The binder covered a patch of Mu-like prophage protein gp16, from Insolitispirillum peregrinum, made up of two helical stretches and their adjoining loops. The patch mixed exposed backbone and nonpolar side chains with a few charged groups. All structures here were computed, and every statement about binding comes from a prediction, not a measurement.

Target sequence: MTMDRAKAMRQIHALRRKITGLDDDTAWRALLARHGSDSLRAMTDAQIGTVARTLSGMVPRTNTSTATRAQLAKLSALGRAKGWGADGDVLADPAMLAFVRRTAHVDHPRWLTVRQASDCITGLERWQT

Starting 81-residue minibinder: MSLDPEEIKNMNDEEIEEAFEEFFEFYRYLKKSGDNSDAAKELLEILKEALEVIKERGPDNERFAIQAEIYIAAVEKLLAQ

Predicted starting complex, target first:
């Protein structure tokens, strides 16, 4: 049983960045207050562990926030029709990544939501003039 | 903000996450402007209704309930100035 407080604190800060709204100090302190204090430094090791577990459960689940396999396959097919993916991975092609960044403001098709993937598909379909 | 909290009942997880992004963007706008107390009260009521709908969806929605509760607390502090 290790009580590596510094490691737990680093984990908590990494998790905080993954959850919408916790960059706001008021919202952050409200979350911490649920666990006994509005300051991490004032918490016991047990309270720190509980905060880390709570934050881990709040991170969006990839299966519920990401484009479907069918949508990614459709994007890949459309990209291949544009001539992208010379090395075999259309979704990692620099042209695909630039399109996805421009259209949906994310860095890779795997981070697209269902809605964003639909927008990207529509955009590529219209680009085929 | 035109989201009807009752609509959350039928949303998938991604749609709920997008709704919370909209709630947070509205909160951020209100916090920056500093004098929209009627709009802040409206947001607070929307969040409270959303929280009740989320609780009715069941325990698998706990992360959304926590998110609503912390946004409620943040808006309440905004109203208290």
């Amino acid at each position: 049983m290790t009580m590596d407080r510094a490691k737990a604190m680093r984990q908590i800060h990494a998790l905080r960045r993954k959850i919408t709204g916790l960059d706001d100090d008021t919202a952050w302190r409200a979350l911490l207050a649920r666990h006994g204090s509005d300051s991490l430094r004032a918490m016991t090791d047990a309270q720190i562990g509980t905060v880390a577990r709570t934050l881990s459960g709040m991170v969006p689940r990839t299966n519920t926030s990401t484009a479907t396999r069918a949508q990614l396959a459709k994007l890949s097919a459309l990209g291949r029709a544009k001539g992208w993916g010379a090395d075999g991975d259309v979704l990692a092609d620099p042209a695909m990544l630039a399109f996805v960044r421009r259209t949906a403001h994310v860095d890779h098709p795997r981070w697209l939501t269902v809605r964003q993937a639909s927008d990207c598909i529509t955009g590529l379909e219209r680009w085929q003039t | 903000m035109s989201l009807d909290p009752e609509e959350i009942k039928n949303m998938n997880d991604e749609e709920i996450e997008e709704a919370f992004e909209e709630f947070f963007e509205f909160y951020r706008y209100l916090k920056k402007s500093g004098d929209n107390s009627d709009a802040a009260k409206e947001l607070l009521e929307i969040l409270k209704e959303a929280l009740e709908v989320i609780k009715e969806r069941g325990p698998d929605n706990e992360r959304f309930a926590i998110q609503a509760e912390i946004y409620i607390a943040a808006v309440e502090k905004l109203l208290a100035q």

Binder helix 2 ran along the target loop containing T20, G21 and D24. Binder helix 4 lay against target T26, A27, A30, L31, R34 and M58, and also reached that loop. Each round mutated the current lead, which at first was the starting design.

## Round 1: E21K

E21K, in binder helix 2, was predicted to bind better and became the current lead. Glutamate and lysine both rested against target T20, while binder I70 traded target A30 for A27. A positive charge may suit a loop carrying target D23 and D24, though no new salt bridge appeared to support that idea.

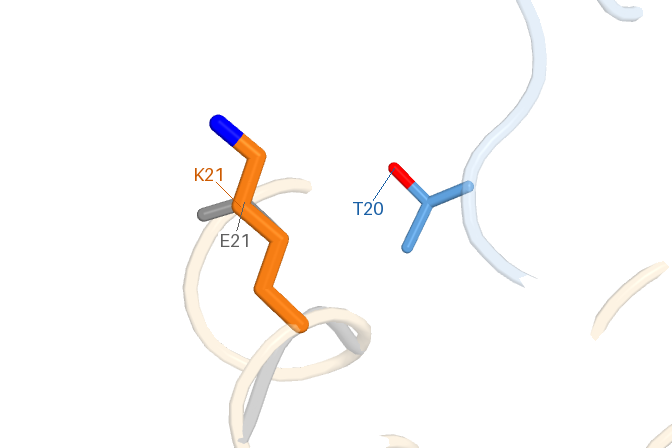
E21K beside target T20, with the old binder laid onto the new pose; the old side chain is gray, the new one orange and target residues blue. In every panel, a dashed line is a polar contact in that particular model; the text goes by what most predictions agree on, which may be fewer bonds.

## Round 2: Y27R

With Y27R, also in helix 2, predicted affinity fell sharply, and the mutation was dropped. The tyrosine had lain against target D24 and hydrogen-bonded to it. Arginine looks like a natural partner for aspartate, but the variant could not be placed reliably on the target. The flat, rigid ring may have offered support that a flexible charged chain could not.

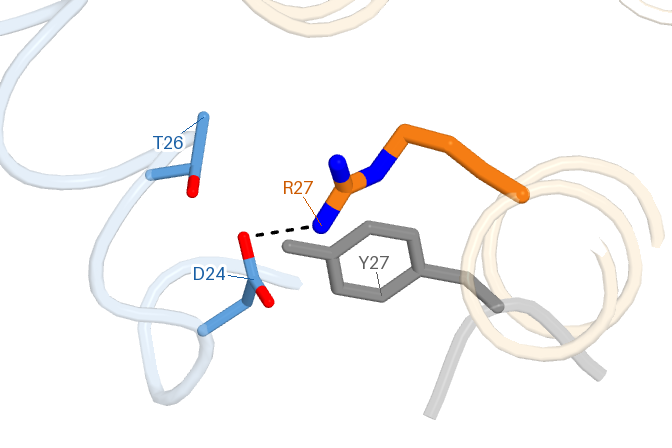
Y27R with target D24 and T26.

## Round 3: E14D

E14D left predicted binding about the same and was not kept. This helix 2 glutamate had touched target R115, outside the main patch. The shorter aspartate had no consistent partner and the pose shifted, which suggests that the contact contributed little.

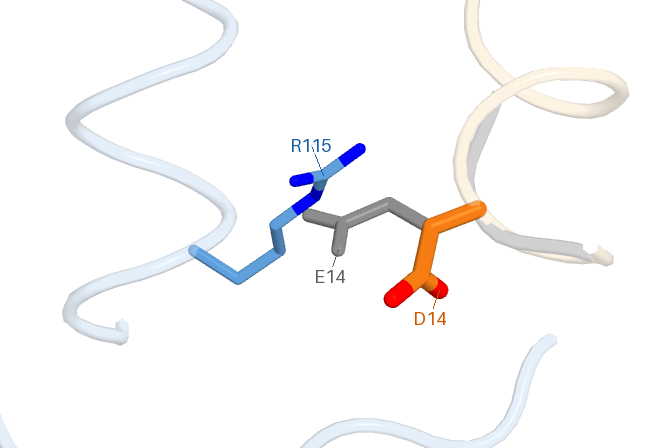
E14D and target R115, with the old binder laid onto the new pose.

## Round 4: F24M

F24M, in helix 2, came out ahead in the prediction and was carried forward. Phenylalanine had covered target G21 and D24, whereas methionine touched only G21. Binder E17 gained a hydrogen bond to target T20, while binder Q67 lost its bond to the T20 backbone and binder Y71 moved off G21. Glycine leaves the backbone exposed, and a slim, flexible side chain may have fitted over it more comfortably than a ring.

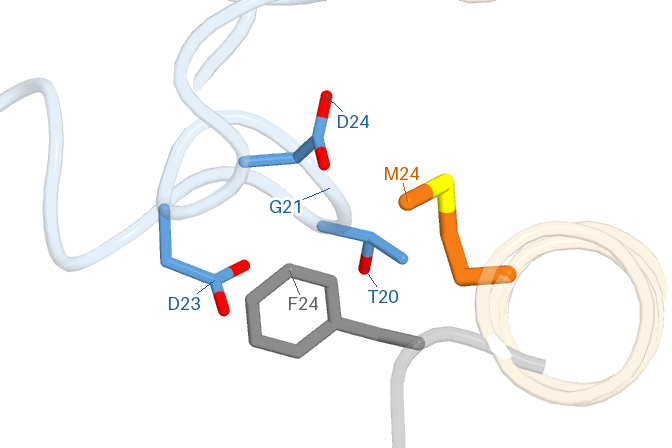
F24M with target T20, G21, D23 and D24.

## Round 5: M24I

M24I was predicted to bind far worse, so methionine stayed. Isoleucine touched target T20 as well as G21, but its neighbors rearranged. Binder Y71 switched its backbone hydrogen bond from T20 to G21, Q67 regained the T20 backbone, E17 lost its bond to T20, and I70 slid from target A27 to A30. Isoleucine branches close to the helix, and that bulk may have kept the target loop from settling as before.

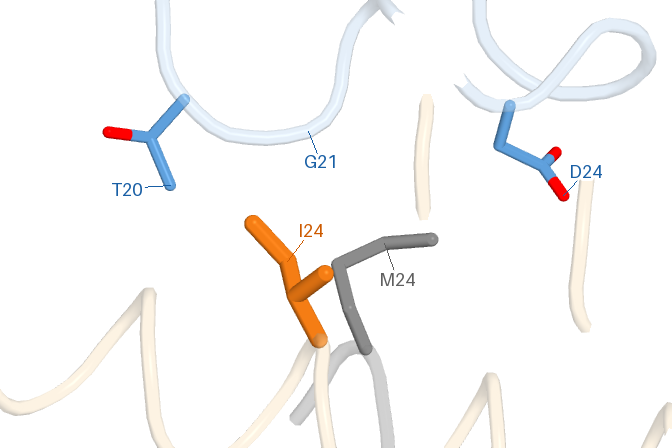
M24I with target T20, G21 and D24.

## Round 6: Y71R

Y71R, in helix 4, was predicted to diminish binding greatly and was discarded. Like tyrosine, arginine hydrogen-bonded to the backbone of target T20. However, binder E17 lost its bond to T20, and binder I70 left target A27. Keeping the backbone bond was apparently not enough, perhaps because the ring also braced the surrounding residues.

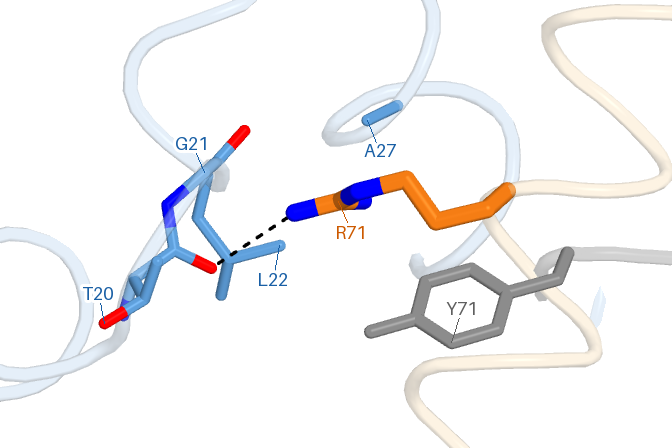
Y71R with target T20, G21, L22 and A27.

## Round 7: Q67N

Predicted affinity fell steeply with Q67N, and the current lead stood. This helix 4 glutamine had been resting on target I19, and with asparagine the model found no convincing arrangement of the complex. Asparagine keeps the amide but is a carbon shorter and less favorable in helices, so either reach or helix stability could have suffered.

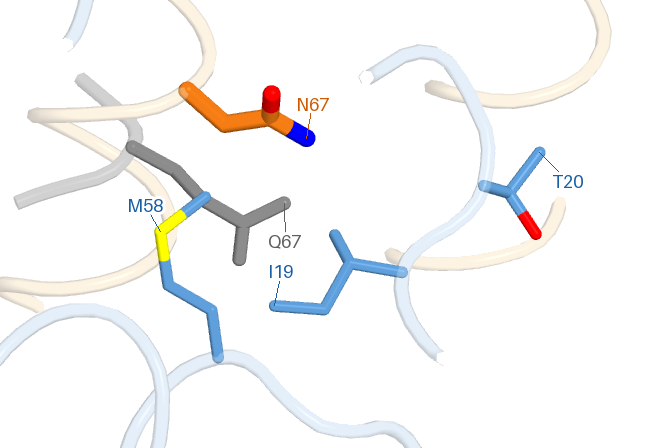
Q67N with target I19, T20 and M58.

## Round 8: F20K

F20K, in helix 2, came out behind in the prediction and was set aside. The phenylalanine had only grazed target T20. Lysine made fuller contact with it, but the pose shifted, bringing binder E14 against target V114. The added contacts do not explain the loss, though the ring may have helped hold the binder's own helices in place.

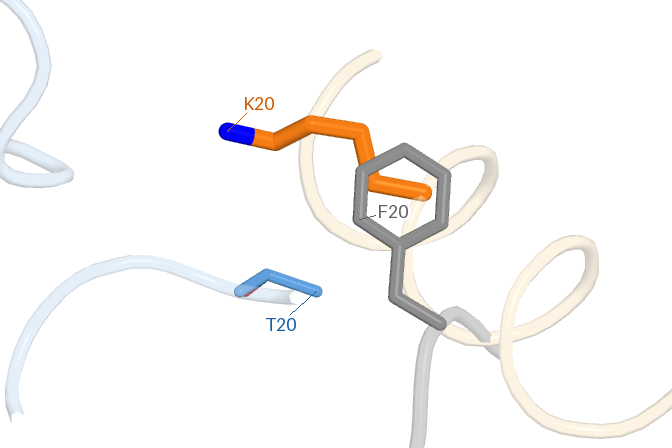
F20K with target T20.

## Round 9: R63Q

R63Q, in helix 4, was predicted to bind worse and was not adopted. Arginine had spanned target G57 and M58, while glutamine reached only M58. In the starting model, binder R63 sat near target R61, so removing a like charge might have seemed attractive. The coverage provided by the longer side chain probably mattered more.

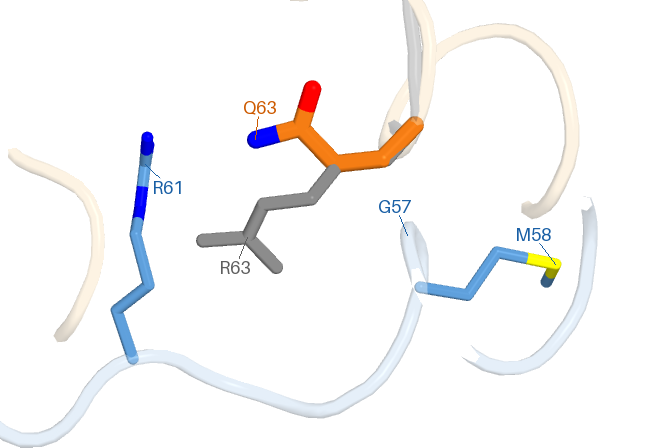
R63Q with target G57, M58 and R61, the old binder laid onto the new pose.

## Round 10: I66E

The helix 4 mutation I66E fell far behind in the prediction and was rejected. Isoleucine had nestled against target R34 and M58, and the glutamate variant had no dependable docked structure. Despite the nearby arginine, this spot probably called for a nonpolar group, since a carboxylate is costly to remove from water and press against methionine.

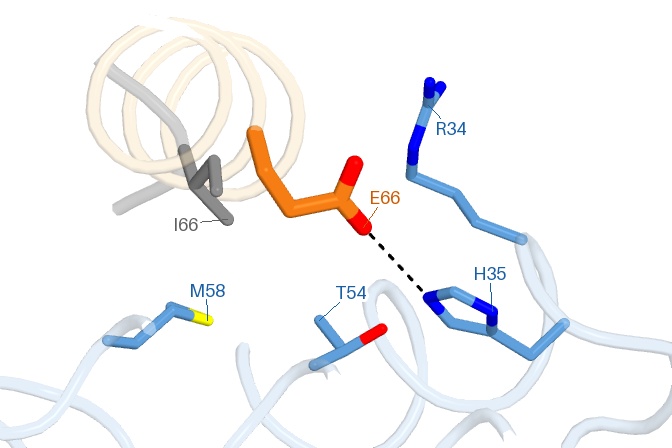
I66E with target R34, H35, T54 and M58.

## Round 11: E18N+A74V

E18N+A74V was predicted to boost binding, and both mutations entered the current lead. Binder position 18, in helix 2, had no lasting target contact with either residue. In helix 4, alanine had touched target A27, and the larger valine reached T26 too. Binder K21 picked up contact with target T20 and binder I70 with target L22, while binder Y27 lost its hydrogen bond to target D24. Better filling by valine is plausible, but E18N also removed a negative charge, and neither was tested alone.

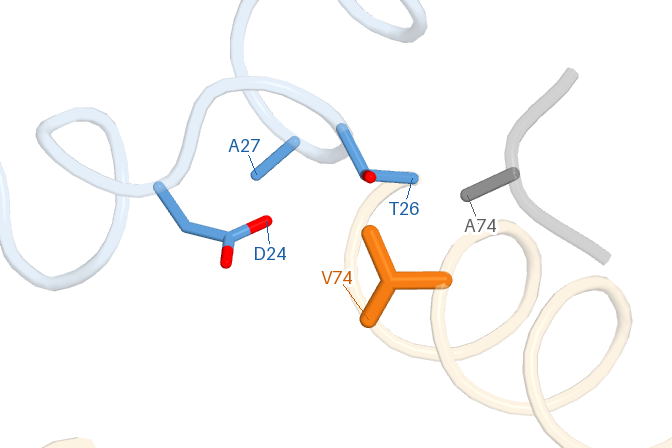
A74V with target D24, T26 and A27.

## Round 12: S2N+K41Q

Predicted affinity held roughly level with S2N+K41Q, and the pair was left out. Binder position 2 lay in a loop and position 41 in helix 3, and neither engaged the target steadily before or after. A salt bridge appeared between binder E14 and target R115 without evident benefit, consistent with round 3.

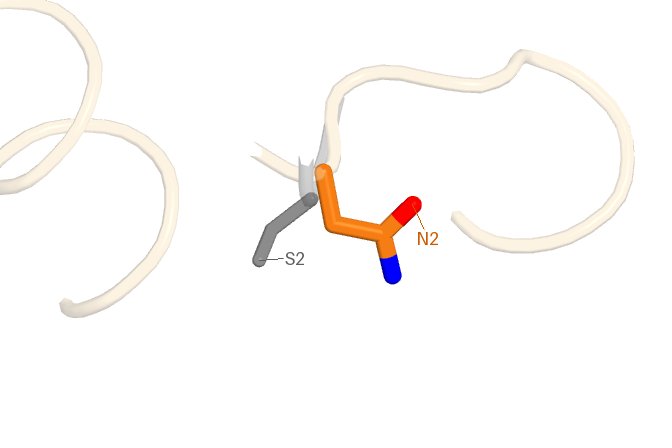
S2N, with no target residue close enough to be drawn.

## Round 13: Y71W

Y71W was predicted to bind about as well as the current lead, so tyrosine remained. Tryptophan gave up the hydrogen bond to the target T20 backbone and instead spread over target G21, D24 and A27. Binder M24 gained contact with T20 and binder R63 moved away from target R61, while binder E17 lost its T20 bond and Y27 left D24. Together with round 6, this suggests that an aromatic ring mattered more here than the backbone bond.

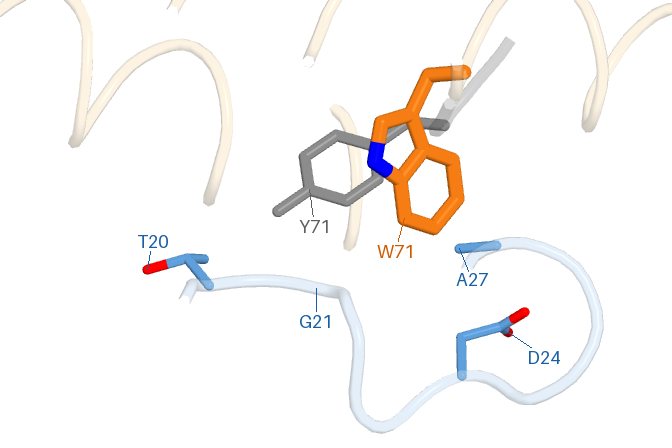
Y71W with target T20, G21, D24 and A27.

## Round 14: M24K

M24K sent predicted affinity down sharply and was dropped. Methionine had lain over target G21, and the lysine variant yielded no trustworthy pose. Lysine is also long and unbranched, so the likely problem was its charge in a closely packed spot. With phenylalanine workable and isoleucine poor, the position seemed sensitive to both polarity and shape.

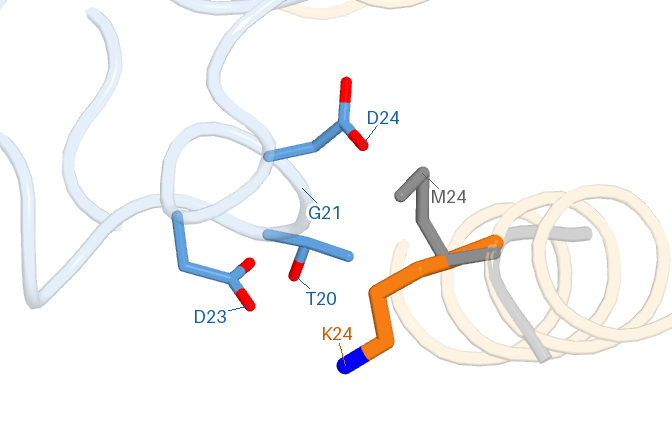
M24K with target T20, G21, D23 and D24, the variant laid onto the earlier design's pose.

## Round 15: Y27R

Y27R, now made on the updated lead, was again predicted to bind far worse and was discarded. Where tyrosine had leaned on target D24, arginine formed a salt bridge with it, and binder M24 touched D24 too. But binder K31 lost its own bridge to that aspartate, E17 its bond to target T20, and I70 its contact with target L22. Arginine seems merely to have replaced an existing charge pair, at the cost of the ring.

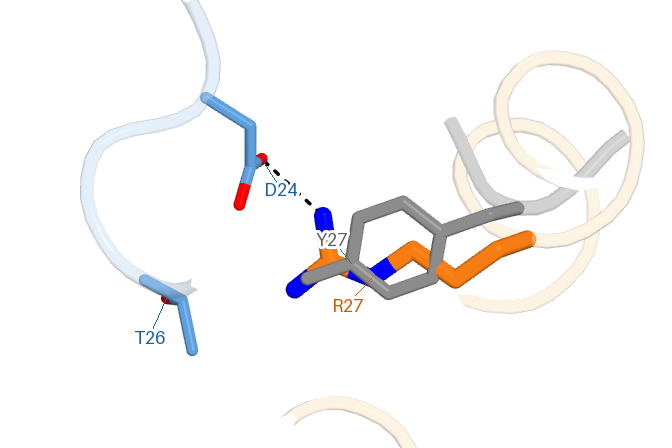
Y27R with target D24 and T26.

## Round 16: A73G

A73G, in helix 4, was predicted to diminish binding, and alanine was retained. Its methyl group had just brushed target A30, and glycine made no stable contact. Along the same helix, I66 came away from target R34, Q67 from M58 and I70 from L22, although binder E14 gained a salt bridge to target R115. Glycine tends to loosen helices, which could explain such widespread losses.

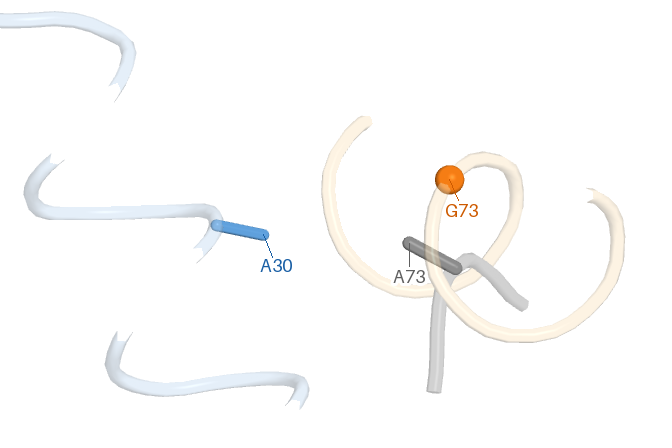
A73G with target A30.

## Round 17: I70V

I70V made little difference to predicted affinity and was not taken up. In helix 4, isoleucine had touched target L22, A27 and L31, and the smaller valine kept A27 and L31. The reach to L22 therefore seemed dispensable as long as a branched nonpolar residue occupied the site.

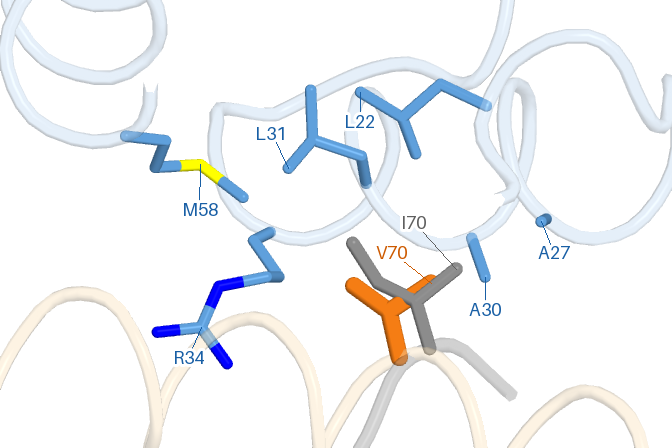
I70V with target L22, A27, A30, L31, R34 and M58.

## What the target wants

The best design was the round 11 lead, carrying E18N+E21K+F24M+A74V. It was predicted to bind far better than the start, with a confidently modelled interface.

Final sequence: MSLDPEEIKNMNDEEIENAFKEFMEFYRYLKKSGDNSDAAKELLEILKEALEVIKERGPDNERFAIQAEIYIAVVEKLLAQ

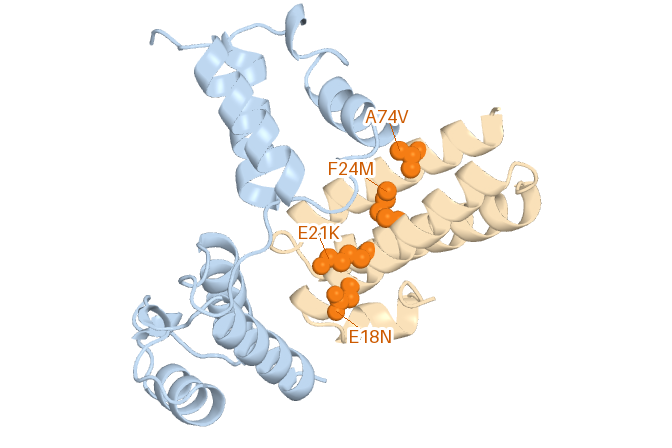
The final complex, with the target pale blue, the binder pale orange and side chains that differ from the start as orange spheres.

On binder helix 4, the predictions favored nonpolar residues against the target helices: isoleucine at 66 for R34 and M58, and isoleucine or valine at 70 for A27 and L31. Valine at 74 covered T26 and A27, though its benefit was never separated from E18N. They also favored the longer side chains of binder R63 and Q67 near target M58, and alanine over glycine at 73.

Facing the target's T20 to D24 loop, the predictions favored lysine at binder position 21, methionine at 24, tyrosine at 27, and tyrosine or tryptophan at 71. Binder E17 hydrogen-bonded to T20, and salt bridges joined binder R28, K31 and E69 to target D23, D24 and R34 respectively, but those binder positions were never varied.

The predictions argued against charged replacements at binder positions 20, 24, 27, 66 and 71, early branching at 24, and shortening 63 or 67. On this surface they favored well-fitted nonpolar and aromatic side chains over an extra charge, even when an opposite charge lay nearby.